# Side-chain swaps in a minibinder against a MINDY deubiquitinase

The starting design is an 89-residue minibinder that rests against a largely helical surface of its target, a MINDY deubiquitinase domain-containing protein from Candida/Metschnikowiaceae. All structures and binding outcomes described here are computer predictions, not measurements.

Target sequence: MAEQISFPVKRITWSQYEHETPILLQEANGPCPLIALVNTLLLQNDIYQREAGFNPKSNNVGGAARHGESVAKIRALLHRHLDKRVSLDEVLGCLGDVLLDVYNHDFAVVNRLLENLPLLHTGLSVNPNIYSGGFPRDLSTDIFDAFGLPFMHGWLWDPKDDVHKDQFQELQTFDGIQDYLLDPKQDPRLKADIQQWLDRHSTQLTAYGLKVIDEKMEPDSLAVFFRNNHFSTLYKAHDHDLYLLVTDSSLSGRCVWQSVISVSGSDDLFFSGDFVPISDNSDVGGFTNNEDLELVRQLQEEEDAALAQRMQSRYEKRDSSNSRPQVLPNEKTEKKKKEKSDVPPKKGKLSCVIV

Starting binder: SGEWRRRLRRRRGTFTENELDLMILHLKFRISILEGPENPNYAFLERLFEKSNAGESLTQEEKEQLYAIAEDITDKHEPKFSRLIRLFA

Binder helix 2 supplies most of the interface. Its Asn18, Asp21, Leu22 and Leu25 gather around target Phe107, His26 meets target Leu100, and Phe29 lies among target Leu92, Gly93, Gly96, Leu114 and Leu117. Its Lys28 and Arg30 form salt bridges with target Glu115 and Asp97, respectively. Binder helices 3 and 5 add further contacts.

Each mutant is compared with the parent, meaning the best design up to that point.

## N53M/R83F

Introducing N53M/R83F into the binder raises its predicted affinity. In helix 3, Asn53 has no stable partner, whereas Met53 reaches target Phe107. In helix 5, Phe83 gives up arginine's salt bridge to target Asp101 but stays against Asp97 and Asp101 and adds Leu100. Binder Arg86 takes over the bridge.

Added nonpolar contact may explain the gain, though neither swap can be credited alone. This mutant becomes the parent.

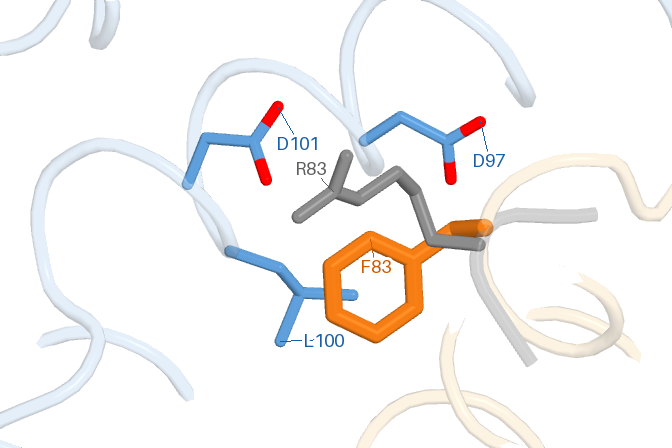
R83F is shown with the old side chain in gray, the new one in orange, and target Asp97, Leu100 and Asp101 in blue. Dashes in these pictures mark polar contacts in a single prediction; the text counts only contacts that most of the models share.

## R30L

The modeled complex suggests that R30L leaves binding about the same. Arg30 in helix 2 touches target Gly93 and pairs with Asp97, while Leu30 makes no lasting contact. Binder Leu25 also loses target Leu100 and Val110, and binder Met53 loses Phe107. The contacts do not explain why these losses are tolerated. The parent is unchanged.

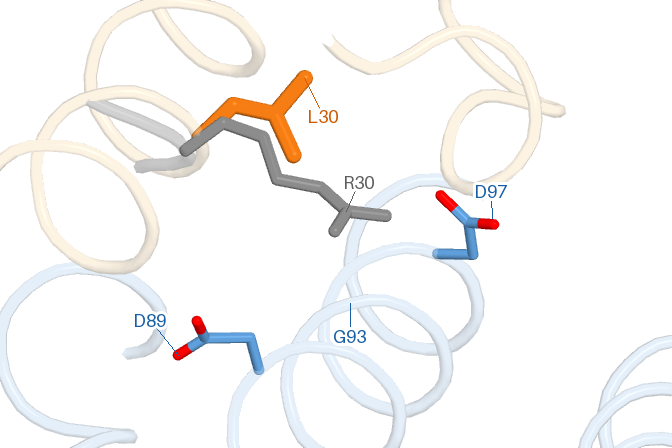
R30L is shown near target Asp89, Gly93 and Asp97.

## K28R

For K28R, the computed result is a loss of binding relative to the parent. Arginine keeps both of lysine's interactions from helix 2, the hydrogen bond to target Asn111 and the salt bridge to Glu115. Elsewhere, binder Phe83 gains a backbone hydrogen bond with target Asp97, and binder Leu25 loses target Val110. The bulkier charged group may fit less comfortably, and Lys28 stays.

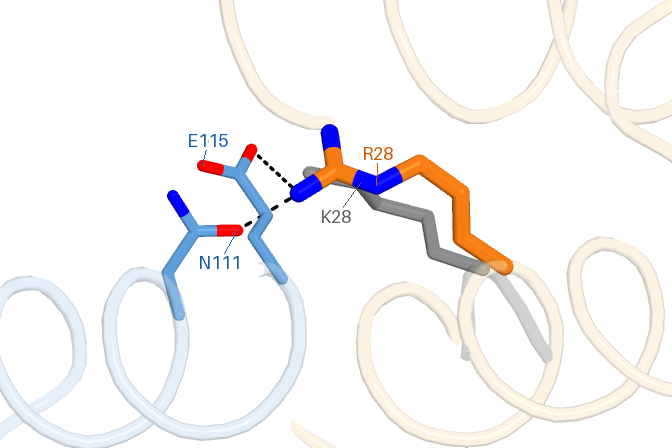
K28R is shown with target Asn111 and Glu115.

## L25W/F29V

When the binder is altered by L25W/F29V, its predicted grip loosens greatly. In the parent's helix 2, Leu25 nestles among target Leu100, Phe107, Val110 and Asn111, while Phe29 covers Leu92, Gly96, Leu114 and Leu117.

The mutant cannot be placed reliably on the target, so its contacts are unknown. Tryptophan may crowd one site, valine may underfill the other, or both. Neither swap is kept.

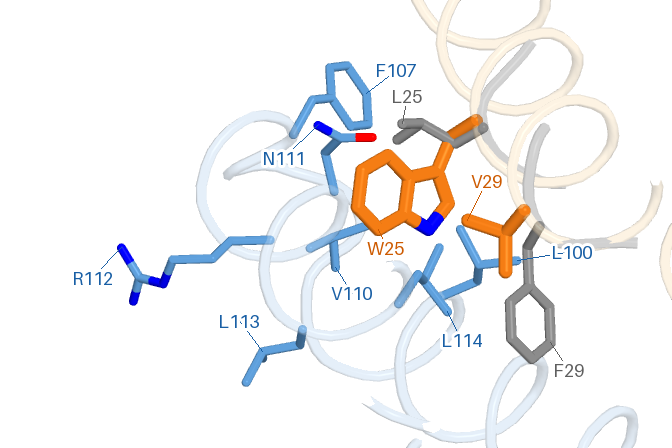
L25W/F29V is laid onto the parent's pose, near target residues including Leu100, Phe107, Val110, Asn111 and Leu114.

## F29L/R86F

The prediction for F29L/R86F is a large loss in affinity. Leu29 retains target Gly96 and Leu114 but no longer reaches Leu92 or Leu117. In helix 5, Phe86 removes a positive charge near target Lys73, yet sacrifices the salt bridge to Asp101 and only grazes Asp97. Binder Phe83 also loses target Leu100. Either swap could be responsible, and the parent stands.

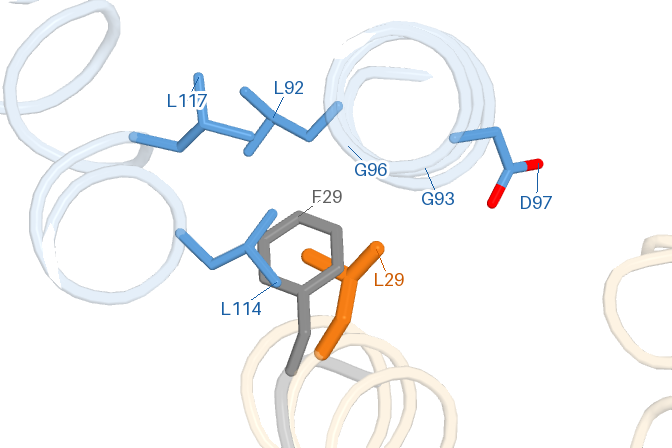
F29L is shown among target Leu92, Gly93, Gly96, Asp97, Leu114 and Leu117.

## E46Y/F83N

Introducing E46Y/F83N keeps predicted affinity about level. Tyr46 in helix 3 removes a negative charge near target Glu115, which it just brushes. Asn83 loses target Leu100 and Asp101, keeps Asp97 and hydrogen bonds to Lys73, while binder Met53 adds target Ala108. The swaps may offset each other, or each may matter little. They are not carried forward.

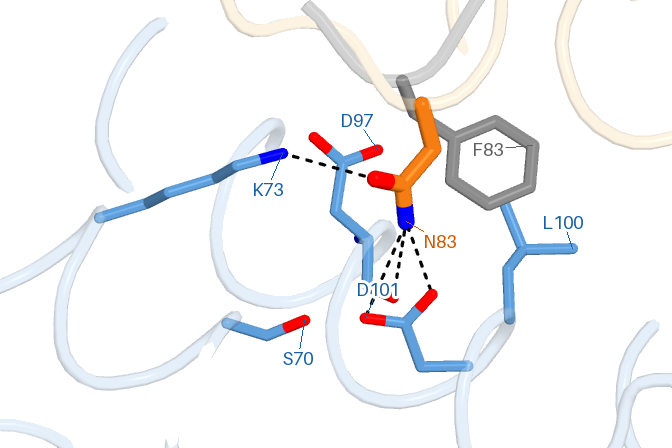
F83N is shown with target Ser70, Lys73, Asp97, Leu100 and Asp101.

## L34F/F49M

The modeled complex suggests that L34F/F49M loosens binding sharply. Position 34 in helix 2 touches target Asp89 with either side chain. In helix 3, however, Phe49 leans on target Phe107 and Asn111, and Met49 holds neither. Losing that aromatic contact is a plausible cause, although a bulky ring at position 34 may also cost something. The parent is retained.

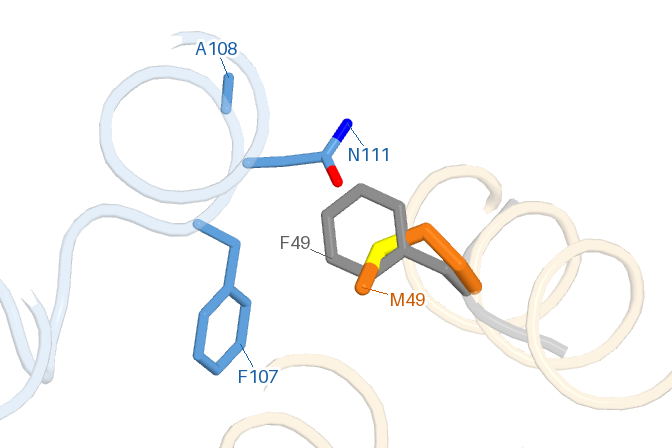
F49M is shown near target Phe107, Ala108 and Asn111.

## K28G/S82R

For K28G/S82R, the computed result is a large loss of binding. The parent's Lys28 engages target Asn111 and Glu115, while its Ser82 in helix 5 only skims Asp97.

No trustworthy bound arrangement emerges for the mutant. Glycine cannot replace lysine's side-chain interactions and tends to destabilize helices, and Arg82 might be repelled by target Lys73, but these are inferences. Both swaps are dropped.

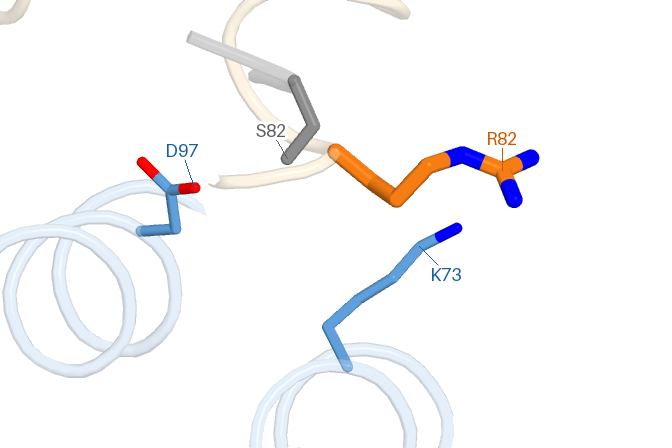
S82R is laid onto the parent's pose beside target Lys73 and Asp97.

## N18V/L22G

Altering the binder by N18V/L22G greatly weakens its predicted grip. Both positions lie in helix 2. Val18 touches target Phe107, as asparagine does. Leu22 rests against target Asn104 and Phe107, whereas Gly22 makes only glancing contact with Leu100 and Phe107. Binder Met53 loses Phe107 too. Lost packing and a more flexible helix could explain the drop, though valine may contribute. Neither swap is kept.

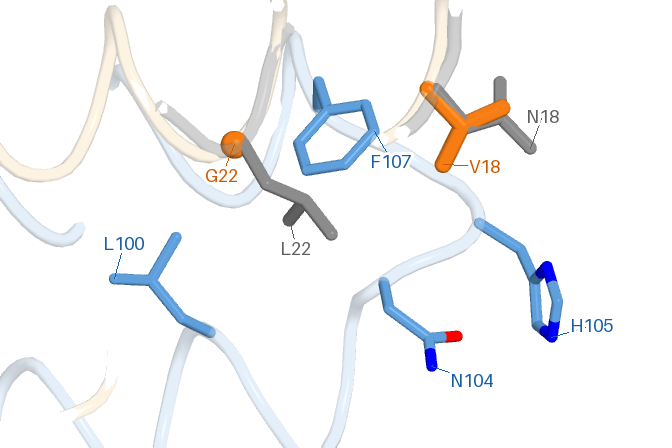
N18V/L22G is shown with target Leu100, Asn104, His105 and Phe107.

## L22N

The likely outcome of L22N, as modeled, is a loss in affinity. Asn22 no longer meets target Phe107 and only brushes Leu100 and Asn104. Binder Asn18 also loses Phe107 and binder Phe83 loses Leu100, although binder Met53 gains target Ala108. Asparagine is polar and a poorer helix former, so this position appears to favor a nonpolar side chain. Leu22 stays.

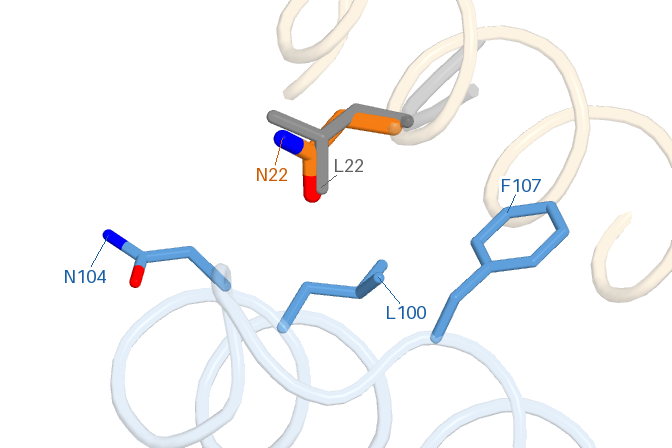
L22N is shown beside target Leu100, Asn104 and Phe107.

## R30K

Introducing R30K lowers predicted affinity. Lys30 preserves the salt bridge to target Asp97 but loses arginine's contact with Gly93. Since leucine gives up both without a clear penalty, these contacts do not explain the result. Conserving a charge does not guarantee an equivalent design, and the parent keeps Arg30.

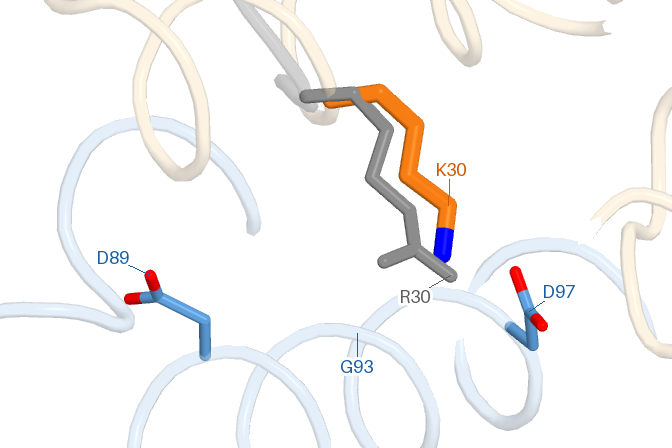
R30K is shown with target Asp89, Gly93 and Asp97.

## F81S

The modeled complex suggests that F81S tightens binding. Binder Phe81 sits in a loop and touches target Arg80 and Glu90 in the starting design, but has no persistent contact in the current parent. Ser81 has none either, so direct contacts cannot account for the gain. A small polar residue may simply suit the loop better. This mutant becomes the parent.

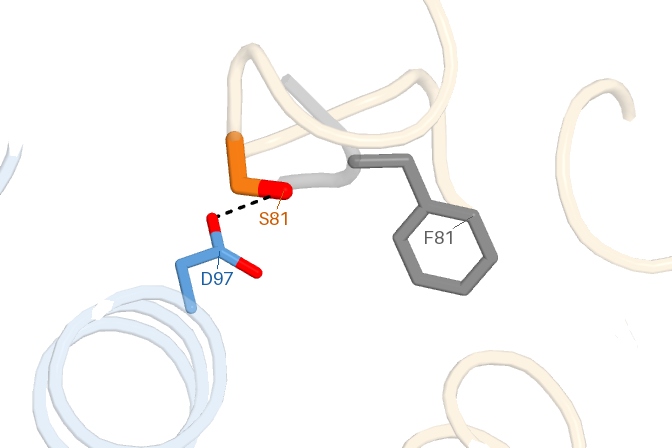
F81S is shown near target Asp97.

## D21V/H26Y

For D21V/H26Y, the computed result is a gain in binding over the new parent. Both helix 2 positions keep their partners: Val21 meets target Phe107 and Tyr26 meets target Leu100, which binder Leu25 now leaves.

Valine replaces a charge beside an aromatic ring, and tyrosine offers leucine a broader surface. Either could improve the fit, but their contributions are not separated. Both swaps join the parent.

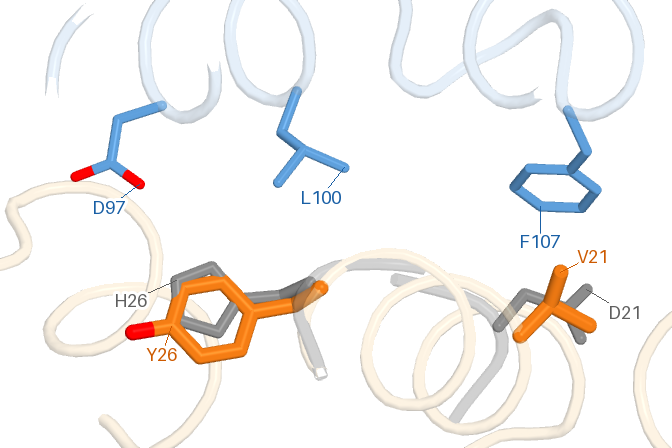
D21V/H26Y is shown with target Asp97, Leu100 and Phe107.

## F29L

When the binder is altered by F29L alone, its predicted grip loosens greatly. Phe29 spans target Leu92, Gly96, Leu114 and Leu117, whereas Leu29 holds only Leu117. Gly96 has no side chain and probably leaves a hollow that a flat ring fills better than leucine does. This suggests that F29L could account for much of the earlier F29L/R86F loss, without showing that R86F is harmless. Phe29 stays.

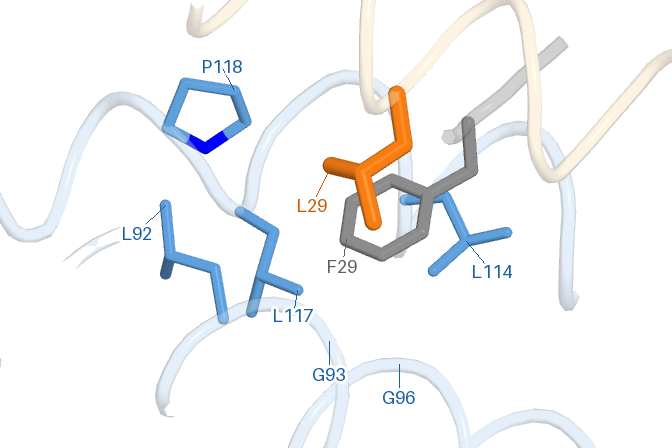
F29L is shown among target Leu92, Gly93, Gly96, Leu114, Leu117 and Pro118.

## The design carrying D21V/H26Y/N53M/F81S/R83F

The best design of the series combines D21V/H26Y/N53M/F81S/R83F. It is predicted to bind far better than the start, and its interface is modeled with confidence. In this complex, binder Ser81 hydrogen bonds to target Asp97, an interaction not seen when that swap first enters.

Final binder: SGEWRRRLRRRRGTFTENELVLMILYLKFRISILEGPENPNYAFLERLFEKSMAGESLTQEEKEQLYAIAEDITDKHEPKSSFLIRLFA

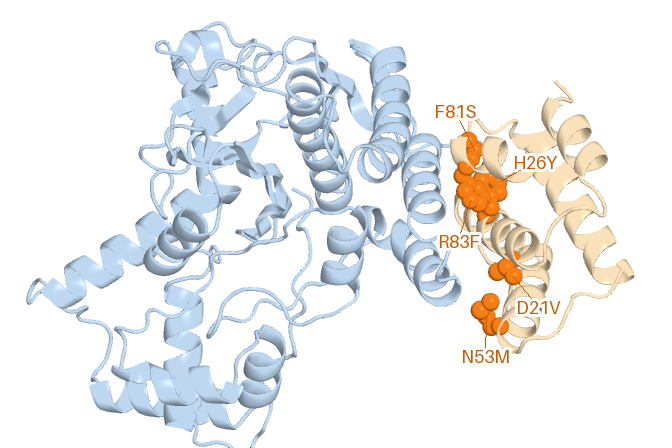
The whole final complex shows the target in pale blue and the binder in pale orange, with side chains that differ from the start as orange spheres.

## What this target wants from a binder

The predictions favor a largely nonpolar face on binder helix 2. Single swaps give the clearest evidence: phenylalanine at 29 for the leucine-lined patch around target Gly96, leucine at 22 against target Phe107, and lysine at 28 for target Asn111 and Glu115. They also favor serine over phenylalanine at loop position 81.

Paired swaps suggest, less directly, surrounding target Phe107 with binder Val21, Leu25, Phe49 and Met53, and covering target Leu100 with binder Tyr26 and Phe83. Binder Arg30 and Arg86 complement target Asp97 and Asp101. There is some latitude, since R30L and E46Y/F83N each leave predicted binding about level.

The predictions argue against shrinking binder Phe29, making position 22 polar, or placing glycine at helix 2 contact sites, although glycine appears only in paired swaps. They also caution against treating lysine and arginine as interchangeable: at both 28 and 30, the exchange preserves the salt bridge yet lowers predicted affinity.